Client: How does an antibody grip a surface where acidic side chains sit beside exposed hydrophobic ones? That is the problem on the Ras-associating domain of bovine growth factor receptor-bound protein 14.

The target sequence: KKQVIKVYSEDETSRALEVPSDITARDVCQLLILKNHYIDDHSWTLFEHLPHVGLERTIEDHELVIEVLSNWGMEEENKLYFRKNYA

The starting Fv, numbered sequentially along each chain: VH: QVQLQESGPGLVAPSQSLSITCTVSGFSLTSYSVNWVRQPPGKGLEWLGMIKYSGSTAYNSALKSRLSISKDNSKSQVFLKMNSLHTDDTARYYCARDVRGVFAYWGQGTTLTVSS VL: DIVLTQSPASLSASVGETVTITCRASGNIGRYLAWYQQKQGKSPQLLVYSTSYLLDGVPSRFSGSGSGTQYSLKINSLQPEDFGSYYCQHYPSNLLTFGGGTKLEIK

Backbone model:
Amino acid sequence: KKQVIKVYSEDETSRALEVPSDITARDVCQLLILKNHYIDDHSWTLFEHLPHVGLERTIEDHELVIEVLSNWGMEEENKLYFRKNYA
Amino acid sequence: QVQLQESGPGLVAPSQSLSITCTVSGFSLTSYSVNWVRQPPGKGLEWLGMIKYSGSTAYNSALKSRLSISKDNSKSQVFLKMNSLHTDDTARYYCARDVRGVFAYWGQGTTLTVSS
Amino acid sequence: DIVLTQSPASLSASVGETVTITCRASGNIGRYLAWYQQKQGKSPQLLVYSTSYLLDGVPSRFSGSGSGTQYSLKINSLQPEDFGSYYCQHYPSNLLTFGGGTKLEIK
């Protein structure tokens, strides 16, 4: 029903979030901003970091985070980051 | 501490225009979007529109032709203008700070009465 | 545009009872559903966001649930301070809407 996901910050600290299977990236951003009292300057985004294939990709608002993680397979070094993305 | 406070004319005649000011403190209008919501006496909440941190706006589709939202970042003020007022526009008008669509901070609201 | 229909429009309950308020959407709204409480003469206060997450400081006797088009706010062990009106809200990126409200009166 609910799953625990691990979300990293720029400084490589992490936090565990208990999330439902239908959580979107927009929801995760909202949750993190509200729980941590961050200033929402709209640069905060979720990224997947897949070091073995050299990929870092912004997860778009509508994407289901659990589905993104399910595509990782057994790769232990893949990480989900919440950090500022300055375009 | 985060605060929002609405101020407006109180009483306005039909067919005239409304101008209400939301003065904010404890946060920057360049960082947060602000929404306007009204509540007629004894009735529910109606979203009117928003101005985003960027300055772009979105409006309730049923009211869009009569609404204008603007802001002055340096004065920490957001402005709601509504034209062609009807008695049905009588309501308490609130401004609220947006976090990705939800409103954790609201002003106290200001009452507008539209009457001749 | 999505229309949110709340039920019941009003209800009365005793302290200690459990009540459930529902919000039905005219189309699929995913998790983008929030709940607000408004006490008489006061501004609305956010209780629940993203269907089921409680804002910090909201008592754990409140819980939100739902998916697709049907959503609920449940209040366990009702307290005197819980009376007032409750509104659901759908919040897509550029268009927000509220339900019609549910008035909760404590006997």

Consultant: It has to satisfy charges while covering nonpolar patches. All structures and binding effects here are computed, not measured, and may be mistaken.

Client: Take heavy-chain S31N+Y53R with light-chain Y32L+P92N. Heavy-chain Y53 rests on target H42, and light-chain Y32 hydrogen-bonds to target T24. The other two make glancing contacts.

Consultant: This mutant is predicted to destabilize the complex greatly. No reliable pose emerges, though leucine could not keep the T24 bond.

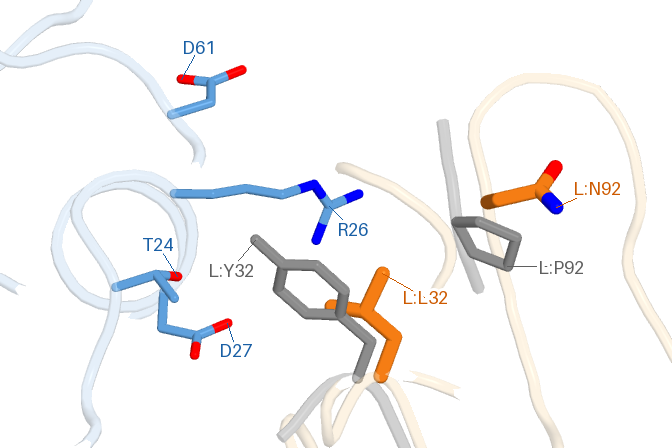
Light-chain Y32L+P92N near target T24, R26 and D27, with old side chains gray, new ones orange and target residues blue. The close-ups each come from a single predicted structure, whose polar contacts are dashed; only those that persist from model to model count as bonds in the text.

Client: What about light-chain Y32N+Y49F+S50K? Y32 also lies against target R26 and D27, Y49 covers target Q30, L31 and L34, and S50 hydrogen-bonds to D27.

Consultant: These are predicted to weaken binding. F49 keeps its contacts and K50 forms a salt bridge with D27, but N32 hardly reaches the target. Lost ring packing may outweigh the new charge pair.

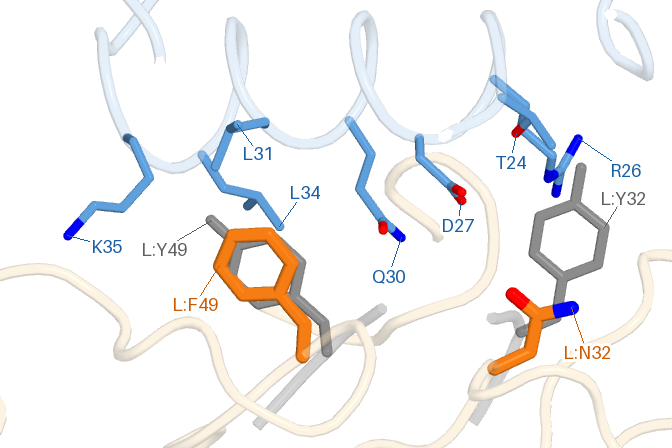
Light-chain Y49F+Y32N beside target D27, Q30 and L31.

Client: And heavy-chain Y53F with light-chain R31K+D56E+Y91L? Heavy-chain Y53 meets target H42. Light-chain R31 pairs with target D22, D56 grazes target H37, and Y91 hydrogen-bonds to target R26 and Q30.

Consultant: The mutant is predicted to weaken binding sharply. Its placement is uncertain, but leucine lacks a hydroxyl to offer Q30, which could contribute.

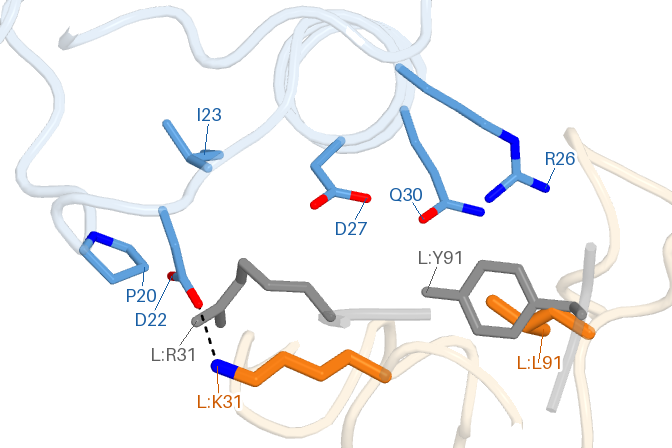
Light-chain R31K+Y91L near target D22, R26 and Q30.

Client: Consider heavy-chain S31T with light-chain R31K+Y53F. S31 skims target D40 to H42, R31 bridges to target D22, and Y53 hydrogen-bonds to the target's E18 backbone.

Consultant: Conservative as they look, they are predicted to destabilize the complex severely, leaving no dependable pose. Losing the tyrosine hydroxyl or arginine's reach might matter.

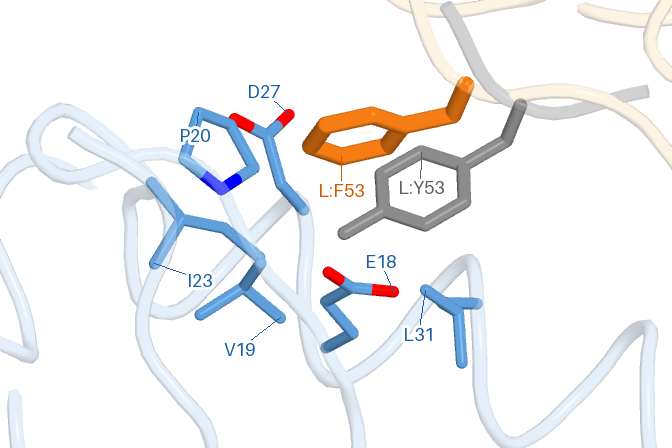
Light-chain Y53F beside target E18, P20 and L31.

Client: What of heavy-chain F27V+S31N with light-chain S50F? F27 has no steady contact, S31 skims the target's D40 loop, and S50 bonds to target D27.

Consultant: This combination is predicted to strengthen binding and becomes the current lead. F50 covers target P20, I23 and D27, V27 reaches target I39, and light-chain Y32 switches its hydrogen bond from T24 to D27. Burying more nonpolar surface plausibly helps.

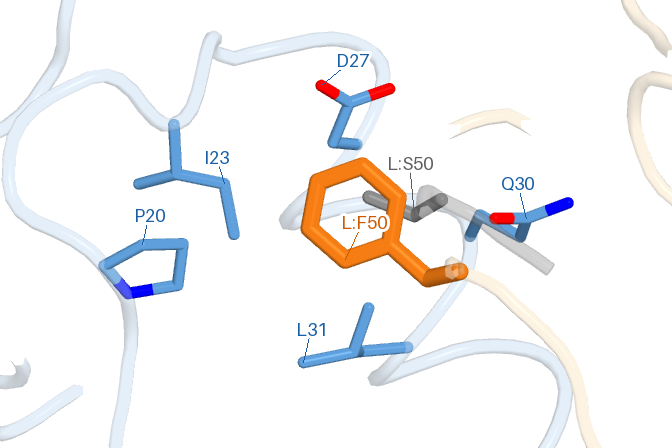
Light-chain S50F near target P20, I23 and D27.

Client: On that lead, how does heavy-chain S33W+R100L+G101V fare? R100 forms backbone bonds and a salt bridge with target D40. G101 brushes target R26, and S33 has no stable partner.

Consultant: It is predicted to destabilize the complex markedly, with no trustworthy pose. Leucine cannot form the salt bridge, and the other two add bulk that may not fit.

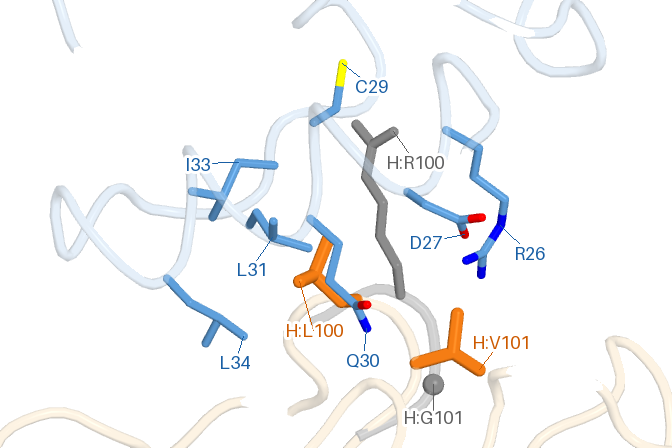
Heavy-chain R100L+G101V, overlaid on the earlier pose, near target R26 and Q30.

Client: And heavy-chain V99L+R100K with light-chain D56Y? V99 sits against target I33 and L34, R100 pairs with target D40, and D56 grazes target K35 and H37.

Consultant: They are predicted to weaken binding greatly. No convincing pose results despite the retained positive charge, so side-chain shape may matter here.

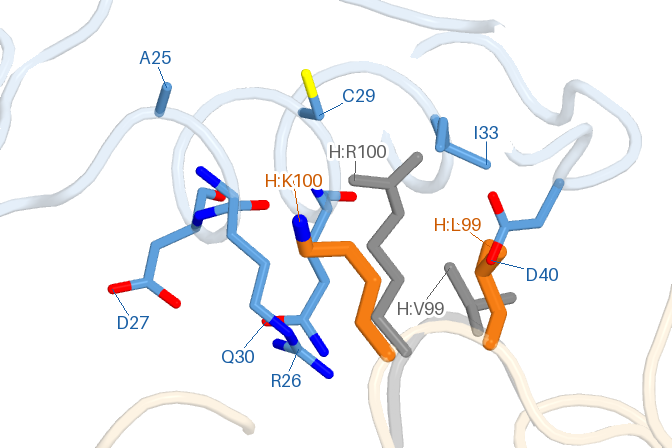
Heavy-chain R100K+V99L, overlaid on the earlier pose, near target Q30, I33 and D40.

Client: Next is heavy-chain V27F with light-chain R31K+P92L. These positions contact target I39, D22 and R26, respectively.

Consultant: The mutant is predicted to destabilize the complex strongly and has no credible pose. All three R31K mutants fare badly, though that mutation never appears alone.

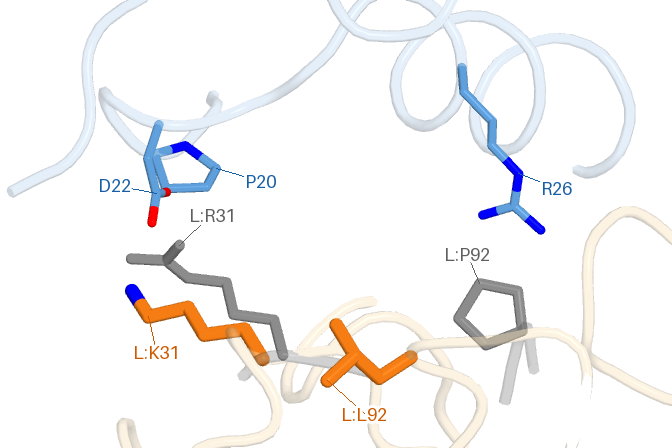
Light-chain R31K+P92L near target P20, D22 and R26.

Client: What about heavy-chain S33K with light-chain R31L+Y32F+F50I? S33 lacks a partner, R31 pairs with target D22, Y32 bonds to target D27, and F50 covers target P20 and I23.

Consultant: This set is predicted to weaken binding. L31 and F32 still touch the target but lose their polar bonds, I50 shifts toward target L31, and K33 finds nothing. The acids probably want polar partners.

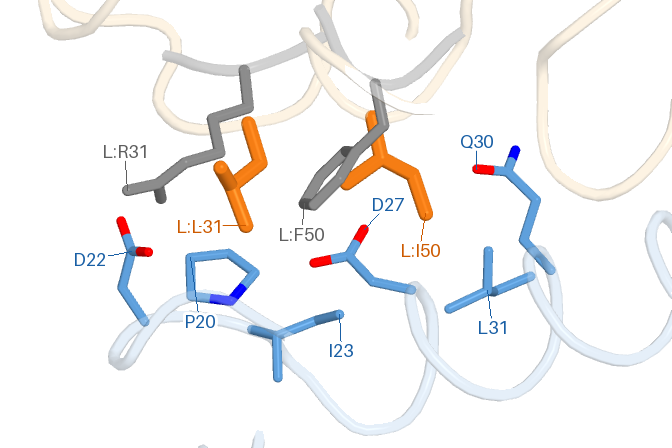
Light-chain F50I+R31L near target D22, I23 and D27.

Client: Take heavy-chain V27T+Y53F with light-chain Y91R. V27 lies on target I39, Y53 on target H42, and Y91 just reaches target Q30.

Consultant: Together they are predicted to destabilize the complex substantially. Without a reliable pose the cause is unclear, though arginine might be repelled by target R26.

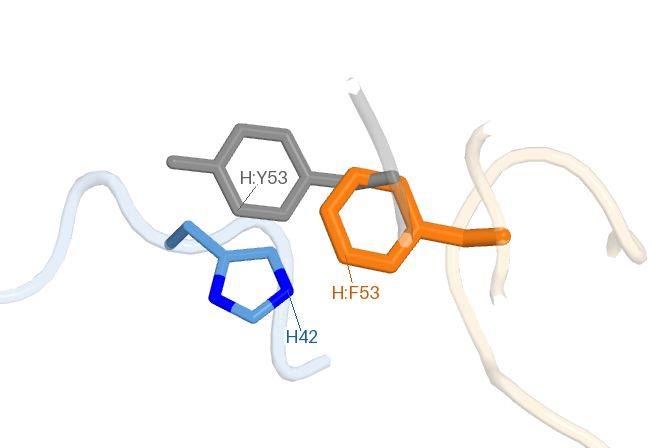
Heavy-chain Y53F beside target H42.

Client: And heavy-chain V27F with light-chain R31Y+F50S+P92Y? The existing residues meet target I39, D22, I23 and R26, in that order.

Consultant: This mutant is predicted to weaken binding drastically, and its position is unresolved. It gives up a salt bridge and two nonpolar contacts, any of which could matter.

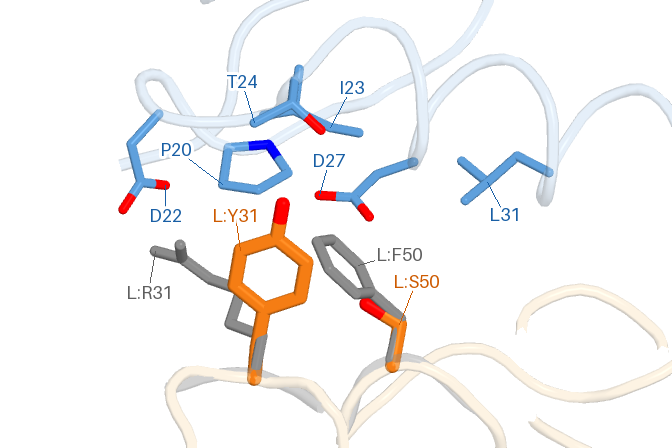
Light-chain F50S+R31Y, overlaid on the earlier pose, near target P20, D22 and I23.

Client: What happens with heavy-chain V27F+N31S and light-chain L55Y? V27 contacts target I39, N31 skims the target's D40 loop, and L55 rests on target L34.

Consultant: They are predicted to destabilize the complex considerably. F27 leaves I39 and heavy-chain R100 loses its backbone bond to target R26, although Y55 reaches target H37 and heavy-chain Y32 gains contacts. Light-chain F50 remains, so either the reversions matter or Y55 is costly.

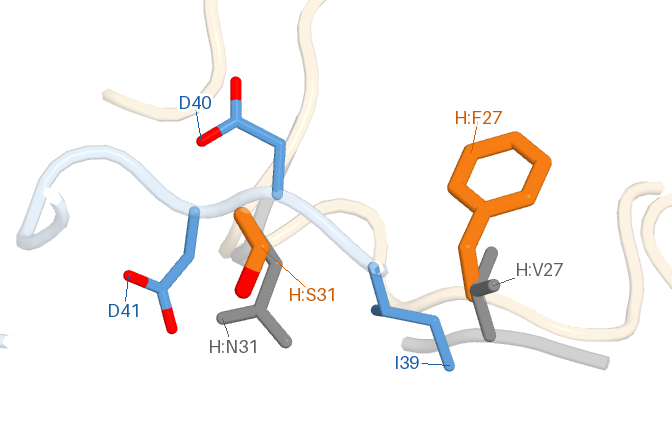
Heavy-chain N31S+V27F near target I39, D40 and D41.

Client: Consider heavy-chain K52R+S54D+A104V with light-chain Y32R. K52 and S54 have no steady contacts, A104 brushes target L34, and Y32 hydrogen-bonds to target D27.

Consultant: These are predicted to stabilize the complex, giving a new current lead. R32 forms a salt bridge with D27, and light-chain D56 bonds to target H37. The heavy-chain replacements gain no contacts, so charge pairing is a likely but unisolated explanation.

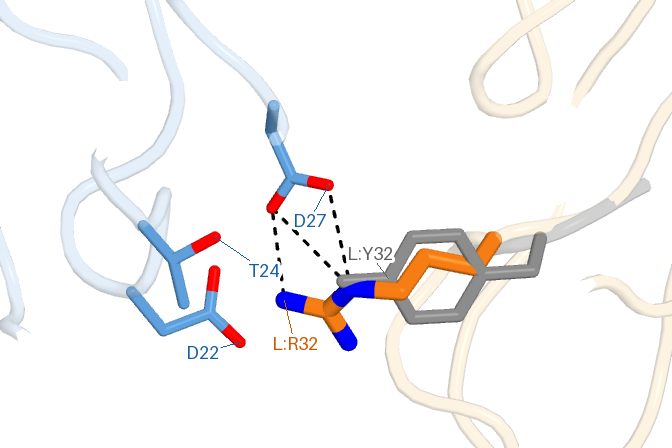
Light-chain Y32R near target D22, T24 and D27.

Client: From there, what of heavy-chain T30N+R100N with light-chain F50T? T30 grazes target H42, R100 bonds to target D40, D41 and W44, and F50 covers target P20 and I23.

Consultant: The mutant is predicted to weaken binding greatly. N100 holds target R26 and Q30 but loses those three partners, while T50 trades its packing for a bond to Q30. Both replacements seem too short.

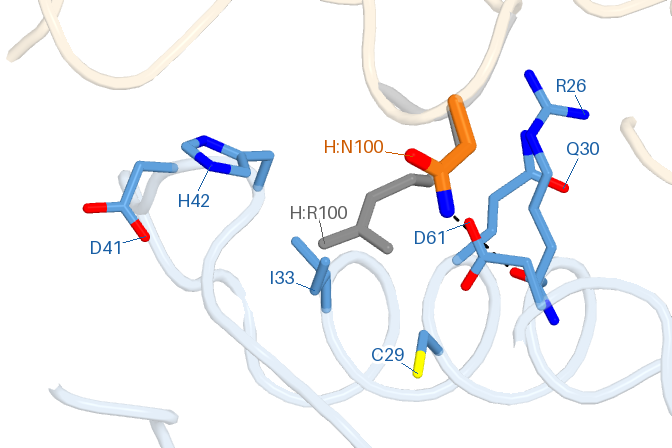
Heavy-chain R100N near target R26, Q30 and D41.

Client: And heavy-chain D98N+G101R with light-chain Y49N? D98 brushes target D40, G101 skims target R26 and Q30, and Y49 covers target L31 and L34.

Consultant: They are predicted to destabilize the complex severely, with no dependable pose. Asparagine may leave the leucines exposed, and arginine may crowd R26.

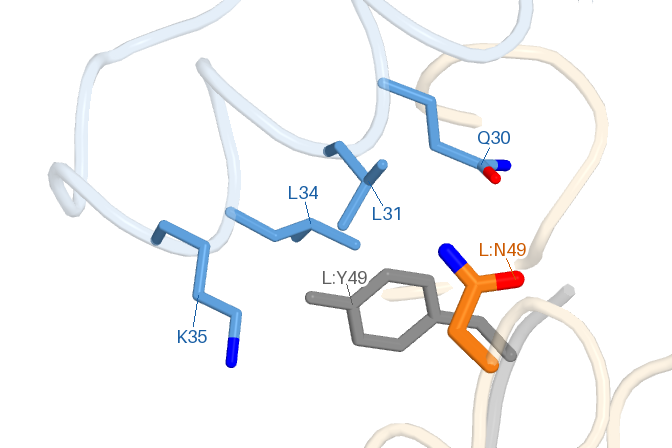
Light-chain Y49N, overlaid on the earlier pose, near target Q30, L31 and L34.

Client: How about heavy-chain Y32I with light-chain P92A+L95V? Y32 only grazes target D40, P92 brushes target R26, and L95 has no steady contact.

Consultant: This mutant is predicted to strengthen binding and becomes the current lead. The new side chains scarcely touch the target, but heavy-chain V27 regains target I39, heavy-chain R97 bonds to its backbone, and heavy-chain N31 settles on D40, while R100 loses its D40 salt bridge. Smaller residues may let the loops reseat.

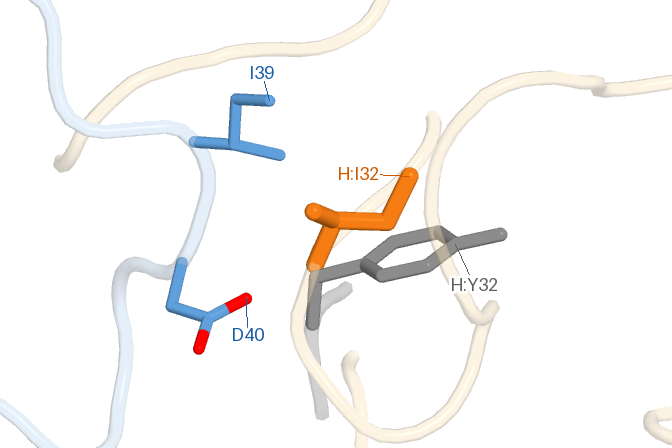
Heavy-chain Y32I near target I39 and D40.

Client: Which design is best overall?

Consultant: That one, predicted to bind far more strongly than the start. It carries heavy-chain F27V+S31N+Y32I+K52R+S54D+A104V and light-chain Y32R+S50F+P92A+L95V.

Its sequence: VH: QVQLQESGPGLVAPSQSLSITCTVSGVSLTNISVNWVRQPPGKGLEWLGMIRYDGSTAYNSALKSRLSISKDNSKSQVFLKMNSLHTDDTARYYCARDVRGVFVYWGQGTTLTVSS VL: DIVLTQSPASLSASVGETVTITCRASGNIGRRLAWYQQKQGKSPQLLVYFTSYLLDGVPSRFSGSGSGTQYSLKINSLQPEDFGSYYCQHYASNVLTFGGGTKLEIK

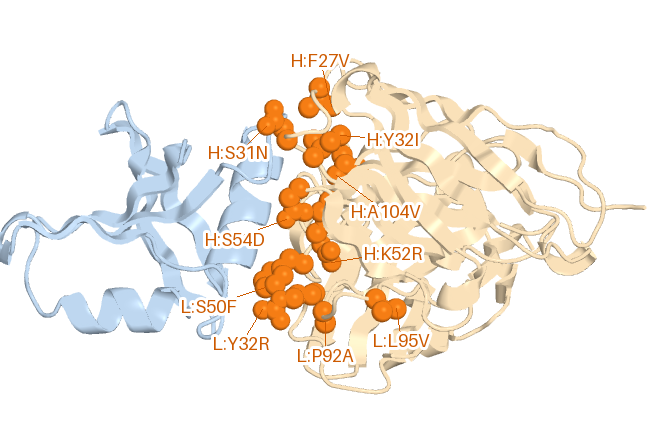
The final complex, with the target pale blue, the binder pale orange and changed side chains as orange spheres.

Client: So what does this target want?

Consultant: The predictions favor arginines facing its acids: light-chain R31 at D22, light-chain R32 at D27, and heavy-chain R100, which ends up pairing with D41 and D61. They favor light-chain aromatics Y49, F50 and Y53 over the target's P20, I23, L31 and L34, and compact heavy-chain valines at 99 and 27 against target I33 and I39. Hydrogen bonds complete the interface, from light-chain Y53 to the target's E18 backbone, light-chain Y91 to target Q30, and heavy-chain N31 to target D40.

They disfavor replacing those arginines, even with lysine, shrinking the aromatics, or enlarging heavy-chain G101. Every mutant combines several mutations, so each preference remains an inference.